# Reviewing changes to a minibinder for sarcosine oxidase subunit gamma

The target is sarcosine oxidase subunit gamma from an unclassified Mesorhizobium.

Target sequence: MTDLSHGRTAIRIAGPKAEWVLAKFFAIDFALPAFPIGSGRSTTHHDVFAQIQRTGADQFDIYVFRSFARSFWKALCHASEEVGYEVQ

Starting binder: GRRTLRLFGGVLIEILDEDMVRRAVRYWRRRGIDPDRSVRVPFDGEPAALYLRRDPETGRLRLFLRLLDPDEADEPLVNFDEVLSDDDQ

Structure prediction before any mutation:
């Protein structure tokens, strides 16, 4: 369990599509009625344990162990890129 | 000219790790980078940008990450660990 001895790091995702991006990773209902502001959930995705707090209407703070942080951030960036796919 | 920080499909991604923010601030200062300029880094072979922005309410510097569109990737990439590592370089 050496990875767990190094503590956690946090990333914040914010914006009108934050729920949609997070729903791609976690089997949680992120809609405001199911996940009120100020509440938190603990969950996993592909062996990444995450503690997720809704800190605003369109804002979430996500805590993961530092050893998993870079792979999680990369995946989150990719999911955010998919949200930006639009036809103009 | 300065550019407004662009949303990634309607989201912003912020790195909250205080040590990483501190290291990024040192990198900007050590390299003399304009505070309004991003630093470009690779993420699994894809170009991304790190941004420092001052929070108007708290005065603290905040660190943001986004992937770059193909037409934004016109500057050299800097190694991710060089910007955010534990190195006091």
């Amino acid at each position: 369990m050496t990875d767990l001895s190094h503590g956690r790091t946090a990333i914040r995702i914010a914006g009108p599509k934050a729920e949609w991006v997070l729903a791609k990773f976690f089997a949680i209902d992120f809609a405001l009625p199911a996940f009120p502001i100020g509440s938190g959930r603990s969950t996993t995705h592909h062996d990444v344990f995450a503690q997720i707090q809704r800190t605003g209407a369109d804002q979430f703070d996500i805590y993961v162990f530092r050893s998993f942080a870079r792979s999680f951030w990369k995946a989150l960036c990719h999911a955010s890129e998919e949200v930006g796919y639009e036809v103009q | 000219g300065r550019r407004t920080l662009r949303l990634f499909g309607g989201v912003l991604i912020e790195i909250l790790d205080e040590d990483m923010v501190r290291r990024a601030v040192r990198y900007w200062r050590r390299r003399g980078i304009d505070p309004d300029r991003s630093v470009r880094v690779p993420f699994d072979g894809e170009p991304a940008a790190l941004y420092l922005r001052r929070d108007p309410e708290t005065g603290r510097l905040r660190l943001f990450l986004r992937l770059l569109d193909p037409d934004e990737a016109d500057e050299p990439l800097v190694n991710f660990d060089e910007v955010l590592s534990d190195d006091d370089q």

All structures and shifts in binding described here are computed predictions, and none has been measured.

## L12→Y and I13→D

In the binder's first strand, L12 makes a backbone hydrogen bond with target A14, while I13 rests against target I11, L76 and C77. The variant ranks worse than the starting design and cannot be placed reliably on the target. Burying aspartate in a nonpolar patch is a likely cost, though the tyrosine may contribute.

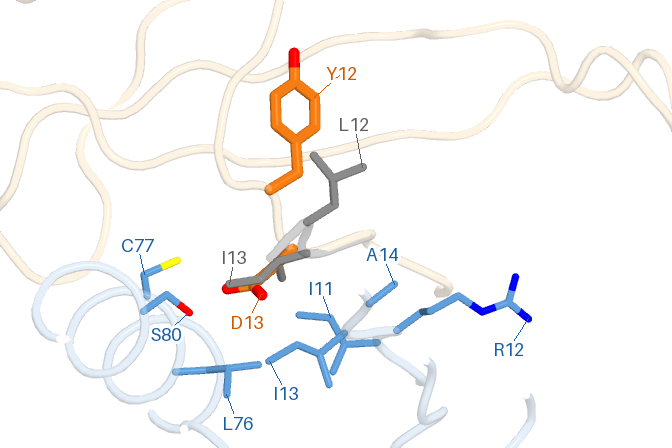
I13→D and L12→Y overlaid on the earlier pose, with old side chains gray, new ones orange and target residues, including I11, A14, L76 and C77, blue. Only one of the repeated predictions is pictured each time, with dashes for its possible hydrogen bonds; the text counts only contacts that most of the models share.

## V11→W

Binder V11, in the loop before that strand, nestles among target I13, A14, K17 and A18. Tryptophan here underperforms the starting design in silico. No dependable complex emerges, perhaps because the indole is too bulky for the space valine fills.

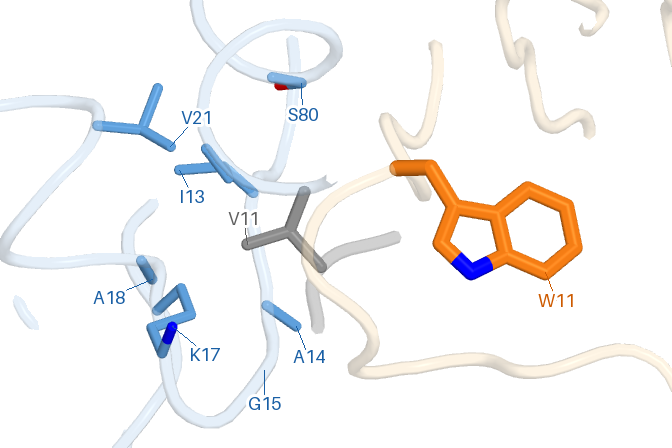
V11→W overlaid on the earlier pose, near target I13, A14, K17 and A18.

## I13→V, R60→E and N79→P

Binder I13 touches target I11, L76 and C77, whereas R60 in the fourth strand and loop residue N79 have no lasting target partner. This variant scores below the starting design, and its placement is uncertain. Valine may underfill the nonpolar patch, but the charge reversal or the proline could also disturb the binder.

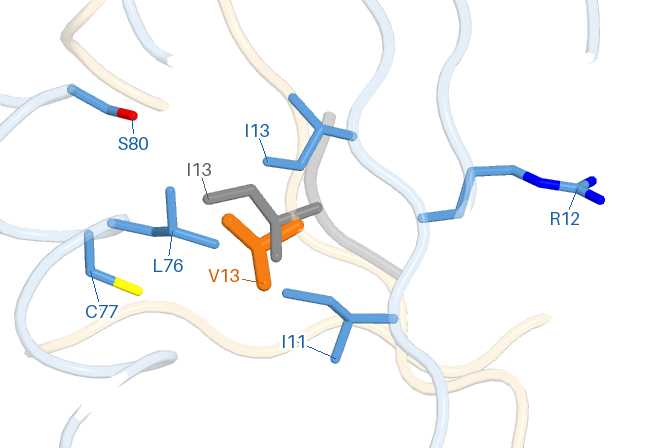
I13→V beside target I11, L76 and C77.

## L65→V

L65, in the binder's fourth strand, lies against target C77. The variant ranks far better and becomes the best design so far. V65 only grazes target C77 and Y85, while binder D44 gains contact with target S71 and binder R53 hydrogen-bonds to the backbone of target Q88. A smaller side chain well suited to strands may let the surrounding surfaces settle together.

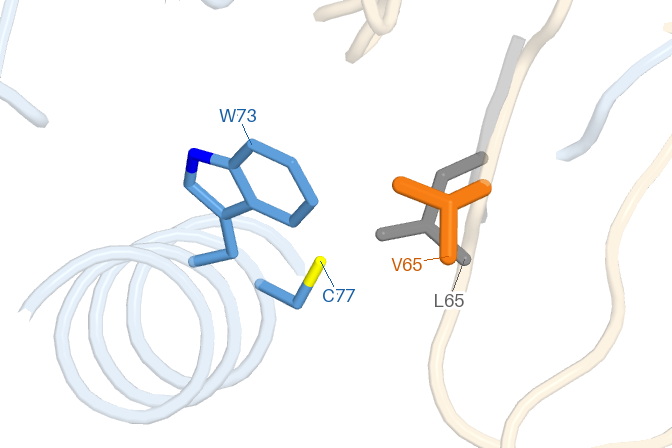
L65→V with target W73 and C77.

## L7→F, V11→Y and F80→E

Binder loop residue L7 has no steady partner, V11 touches target I13, A14, K17, A18 and S80, and F80 in the second helix leans on target R70. Together the changes score far below the best design so far.

F7 brushes target G84, Y85 and E86, Y11 hydrogen-bonds to the backbone of target L76 and S80, and E80 forms a salt bridge with target R70. However, binder F43, Y51 and R53 lose their respective contacts with target K74, V87 and Q88. The new polar bonds may come at the expense of the wider fit.

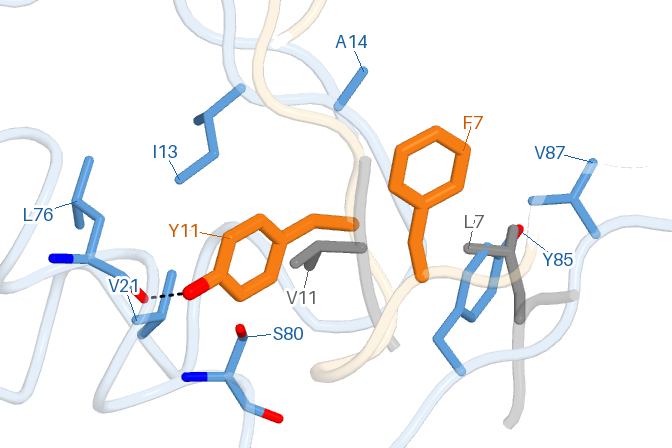
V11→Y and L7→F among target I13, V21, L76, S80 and Y85.

## I15→Y, F43→V and L67→I

Binder I15 and F43, in the first and second strands, both meet target W73, and F43 also reaches target K74. Loop residue L67 touches target K74, C77, H78 and E81, with a backbone hydrogen bond to target Y85. The variant is predicted to bind far worse, and no trustworthy pose results. Altering two partners of W73 at once may spoil the packing there.

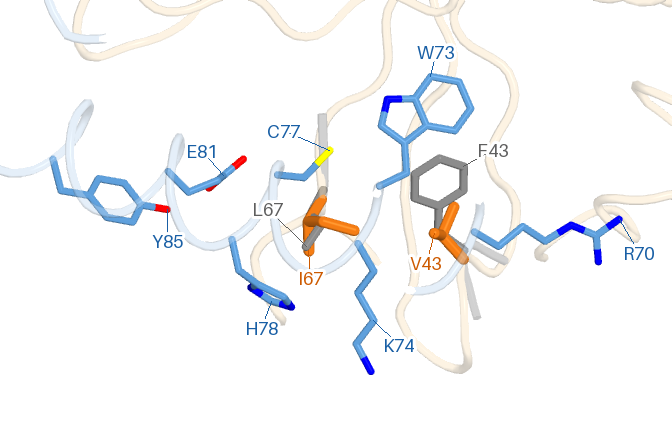
L67→I and F43→V near target W73, K74, C77 and E81.

## F43→I and L67→P

Binder F43 covers target W73 and K74, and L67 lies along the same helix from K74 to E81 while bonding to target Y85. This pair outperforms the best design so far in silico and is carried forward with V65.

I43 now meets target R70 and W73, and P67 keeps target C77 and E81. Some contacts disappear, including a salt bridge from binder R6 to target E86, so added contact does not explain the gain. Proline may stiffen the loop, or isoleucine may suit the strand; neither is tested alone.

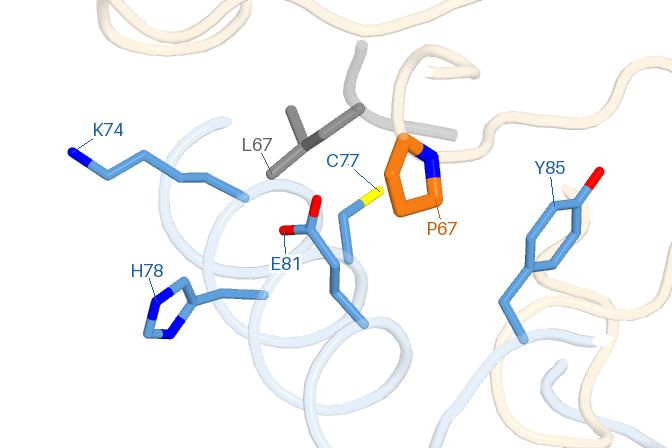
L67→P beside target K74, C77, H78 and E81.

## R3→A, L12→D and I13→V

Binder loop residue R3 skims target Q88, L12 pairs with the backbone of target A14, and I13 contacts target L76 and C77. The combination ranks far worse than the best design so far. A3 has no stable contact, D12 keeps the backbone bond, and V13 holds L76 but loses C77. Thinner nonpolar packing is a plausible cause, though the loss of arginine may also count.

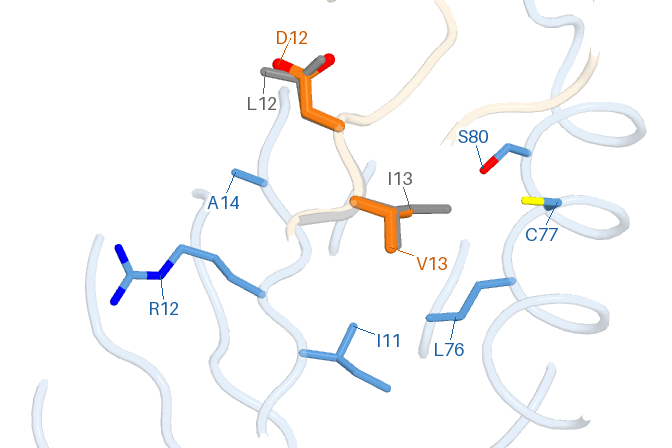
I13→V and L12→D with target A14, L76 and C77.

## L12→F, I15→E and V65→A

These binder strand residues meet target A14, W73 and C77 respectively, L12 through its backbone. The variant underperforms in silico by a wide margin and has no reliable bound arrangement. A charge against W73 and reduced cover for C77 could both erode the hydrophobic center of the interface.

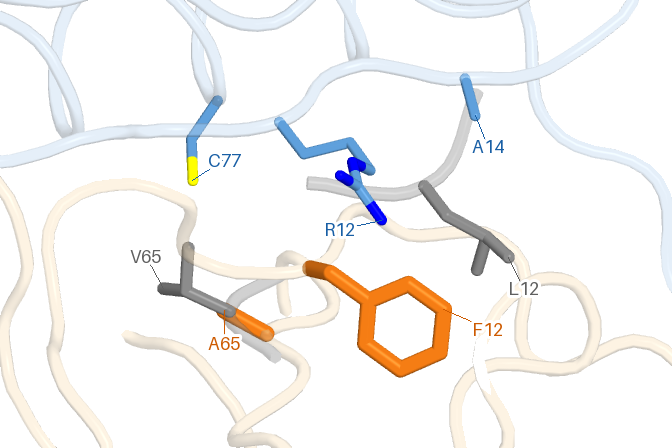
L12→F and V65→A overlaid on the earlier pose, with target R12, A14 and C77.

## V11→R, L16→M and R66→H

Binder V11 sits against target I13, K17 and A18. Loop residue L16 bonds to the backbone of target A10 and touches target R12, while the binder's R66, in the fourth strand, grazes target C77. Predicted binding is far worse, with the pose unresolved. Arginine may fit poorly in a snug site beside target K17, but its effect cannot be separated from the others.

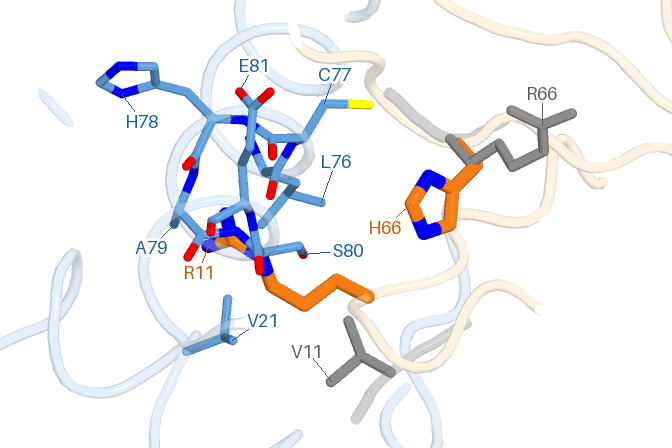
V11→R and R66→H overlaid on the earlier pose, near target V21, L76, C77 and S80.

## D17→G

Binder loop residue D17 hydrogen-bonds to target T9 and forms a salt bridge with target R66. Glycine scores below the best design so far. Both interactions vanish, and although binder D19 takes up a salt bridge with target R66, that apparently does not compensate. A looser loop may add to the cost.

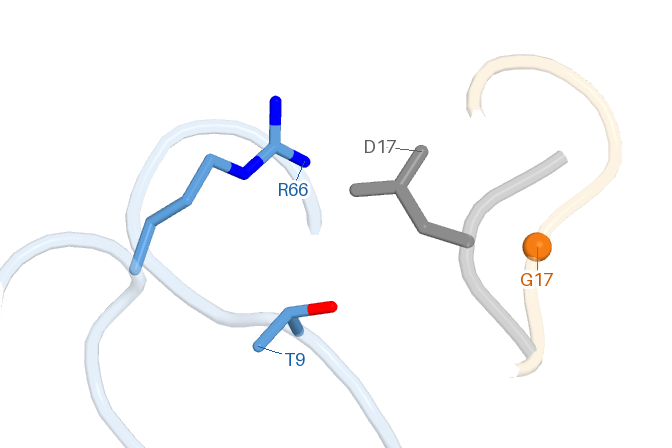
D17→G beside target T9 and R66.

## G9→M, E14→S and L16→Y

Binder G9 in a loop, E14 in the first strand and L16 just beyond it make backbone hydrogen bonds with target G84, R12 and A10 respectively. The variant ranks far worse and yields no credible complex. Backbone bonds can survive substitution in principle, so the larger side chains may be disrupting the geometry those bonds need.

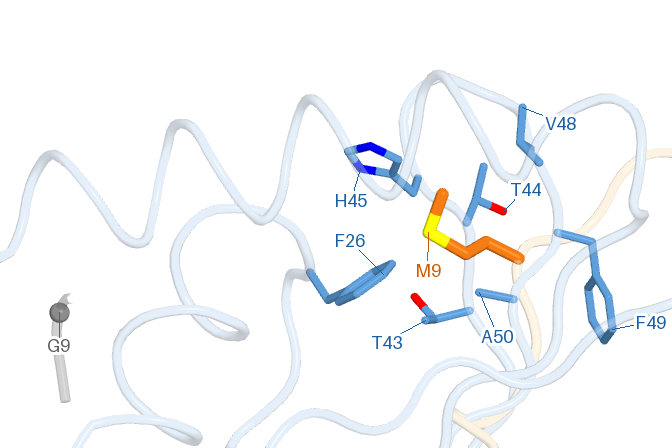
G9→M overlaid on the earlier pose, with target F26, T43, H45 and F49.

## I15→A and L16→Y

Binder I15 rests on target W73, and L16 lies against target A10 and R12. This variant scores far below the best design so far, and its position on the target is uncertain. Alanine probably leaves a gap at W73, while tyrosine may crowd the end of the paired strands.

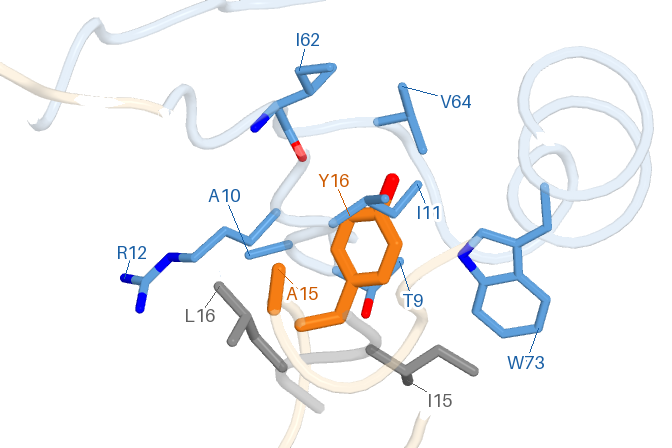
L16→Y and I15→A overlaid on the earlier pose, near target A10, R12 and W73.

## R6→V and D81→W

Binder loop residue R6 has no persistent contact, while D81 in the second helix forms a salt bridge with target R70. The pair is predicted to bind worse. V6 stays unengaged, and W81 lies against target R70 and W73. The added aromatic packing seems a poor exchange for the charge pair.

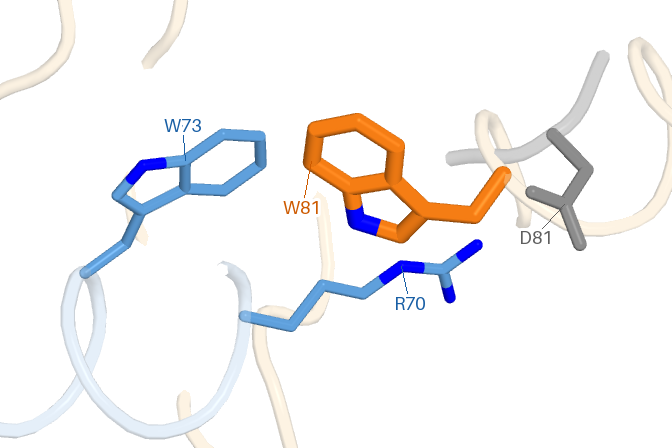
D81→W with target R70 and W73.

## L12→D

Binder L12 engages target A14 through a backbone hydrogen bond. The variant ranks about level with the best design so far and is not kept. D12 preserves that bond, suggesting that the side chain matters little here. The earlier loss with R3→A, L12→D and I13→V therefore probably stems from one or both of the other changes.

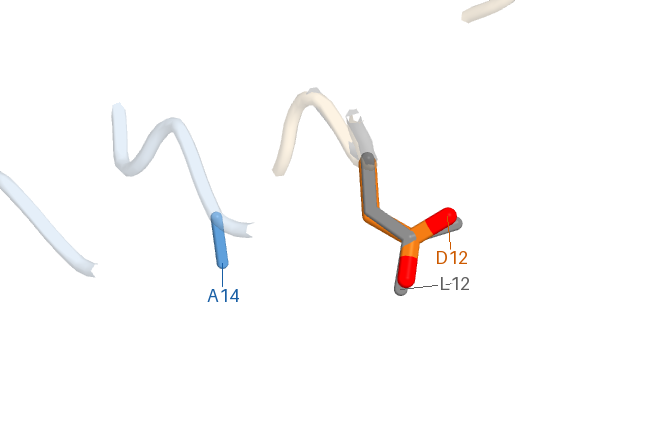
L12→D beside target A14.

## L7→V, I15→A and D44→Y

Binder L7 brushes target P16, and I15 touches target W73. Loop residue D44 contacts target S71 and holds target K74 through a salt bridge and a backbone hydrogen bond. The variant underperforms heavily in silico, leaving no dependable pose. Removing the charge opposite K74 and shortening the partner of W73 are both likely costs.

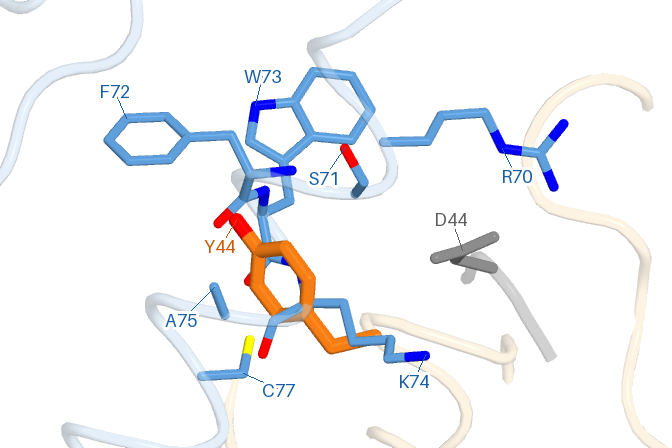
D44→Y overlaid on the earlier pose, near target S71, W73 and K74.

## L7→R, G9→A and A48→L

Binder L7 lightly touches target P16, G9 bonds to the backbone of target G84, and A48 in the third strand has no steady target partner. The variant scores above the best design so far, and all three changes are carried forward.

R7 makes no lasting contact, A9 rests on target Y85, and L48 reaches target C77. Extra nonpolar packing at these sites is a reasonable explanation, although no single change can take the credit.

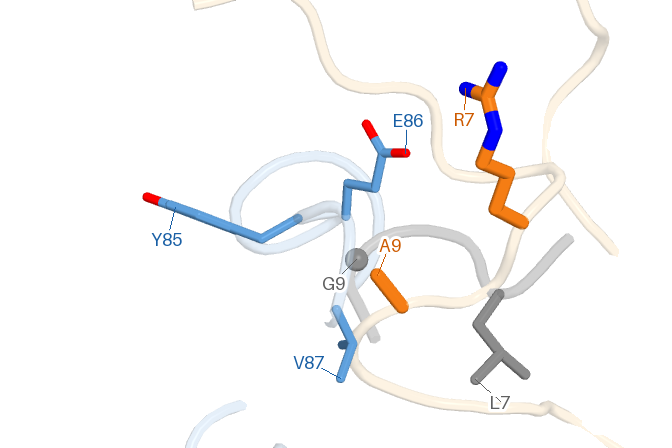
G9→A and L7→R near target Y85, E86 and V87, with the old binder overlaid on the new pose.

## L5→Y, A9→I and I43→W

Binder loop residue L5 skims target G84, A9 touches target Y85, and I43 meets target R70 and W73. The result ranks worse than the best design so far. Y5 is unengaged, I9 leaves Y85 and only grazes target P16, and W43 trades W73 for target K74. Neighboring binder D44 loses its contact with target S71 and its backbone bond to K74, suggesting that added bulk displaces useful interactions.

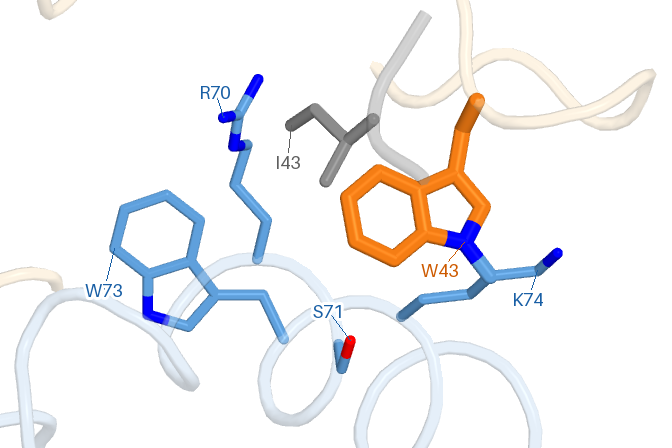
I43→W among target R70, S71, W73 and K74.

## R6→V

Binder R6 still has no regular partner on the target. The variant scores about the same as the best design so far and is not adopted. V6 also makes no steady contact, though binder L48 gains one with target K74. This tolerance points to D81→W as the likelier cause of the loss when those two changes come together.

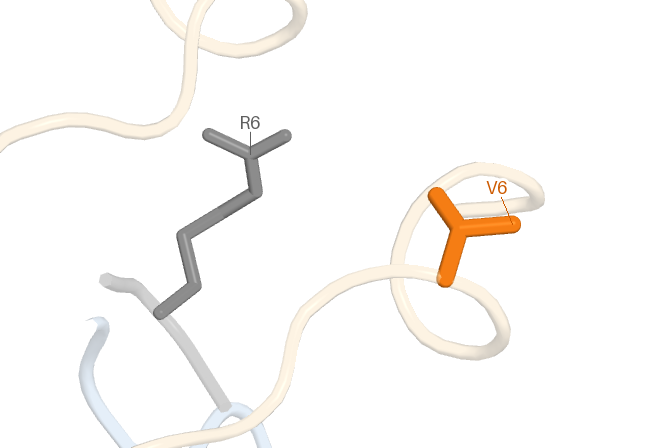
R6→V with the old binder overlaid on the new pose and no target residue near enough to draw.

## The final design and what the target favors

The best design overall carries L7→R, G9→A, F43→I, A48→L, L65→V and L67→P. It ranks far better than the start, and its interface is predicted with confidence.

Final binder: GRRTLRRFAGVLIEILDEDMVRRAVRYWRRRGIDPDRSVRVPIDGEPLALYLRRDPETGRLRLFVRPLDPDEADEPLVNFDEVLSDDDQ

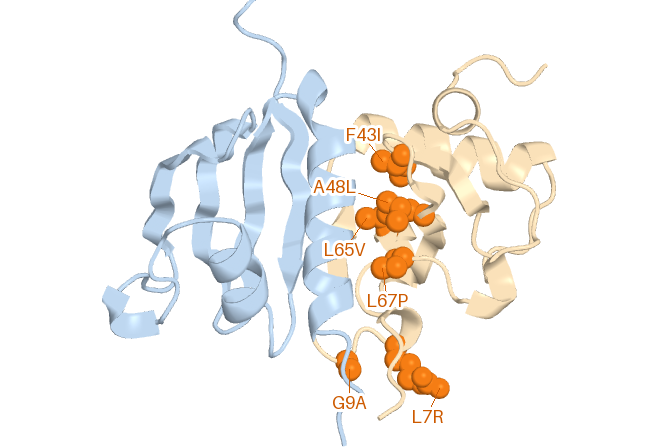
The final complex, with the target pale blue, the binder pale orange and side chains that differ from the start as orange spheres.

The predictions favor a binder whose backbone at positions 12, 14 and 16 pairs with target A14, R12 and A10. Beside that pairing they favor branched nonpolar side chains: V11 against target I13, K17 and A18, binder I13 against target L76 and C77, and I15 and I43 against target W73. Binder L48, V65 and P67 also surround target C77, and A9 covers target Y85. Of the retained changes, only the smaller side chain at 65 shows a predicted benefit on its own.

Around this center, the predictions favor acidic side chains opposite the target's basic ones: binder D17 with target R66, D44 with target K74, and D81 with target R70. The evidence is most direct for D17. Position 6 tolerates valine, and position 12 tolerates aspartate.

The changes to avoid, mostly judged from combined variants, are large side chains at 11, shorter or charged ones at 13 and 15, tyrosine at 16, tryptophan at 43, and removal of those three aspartates.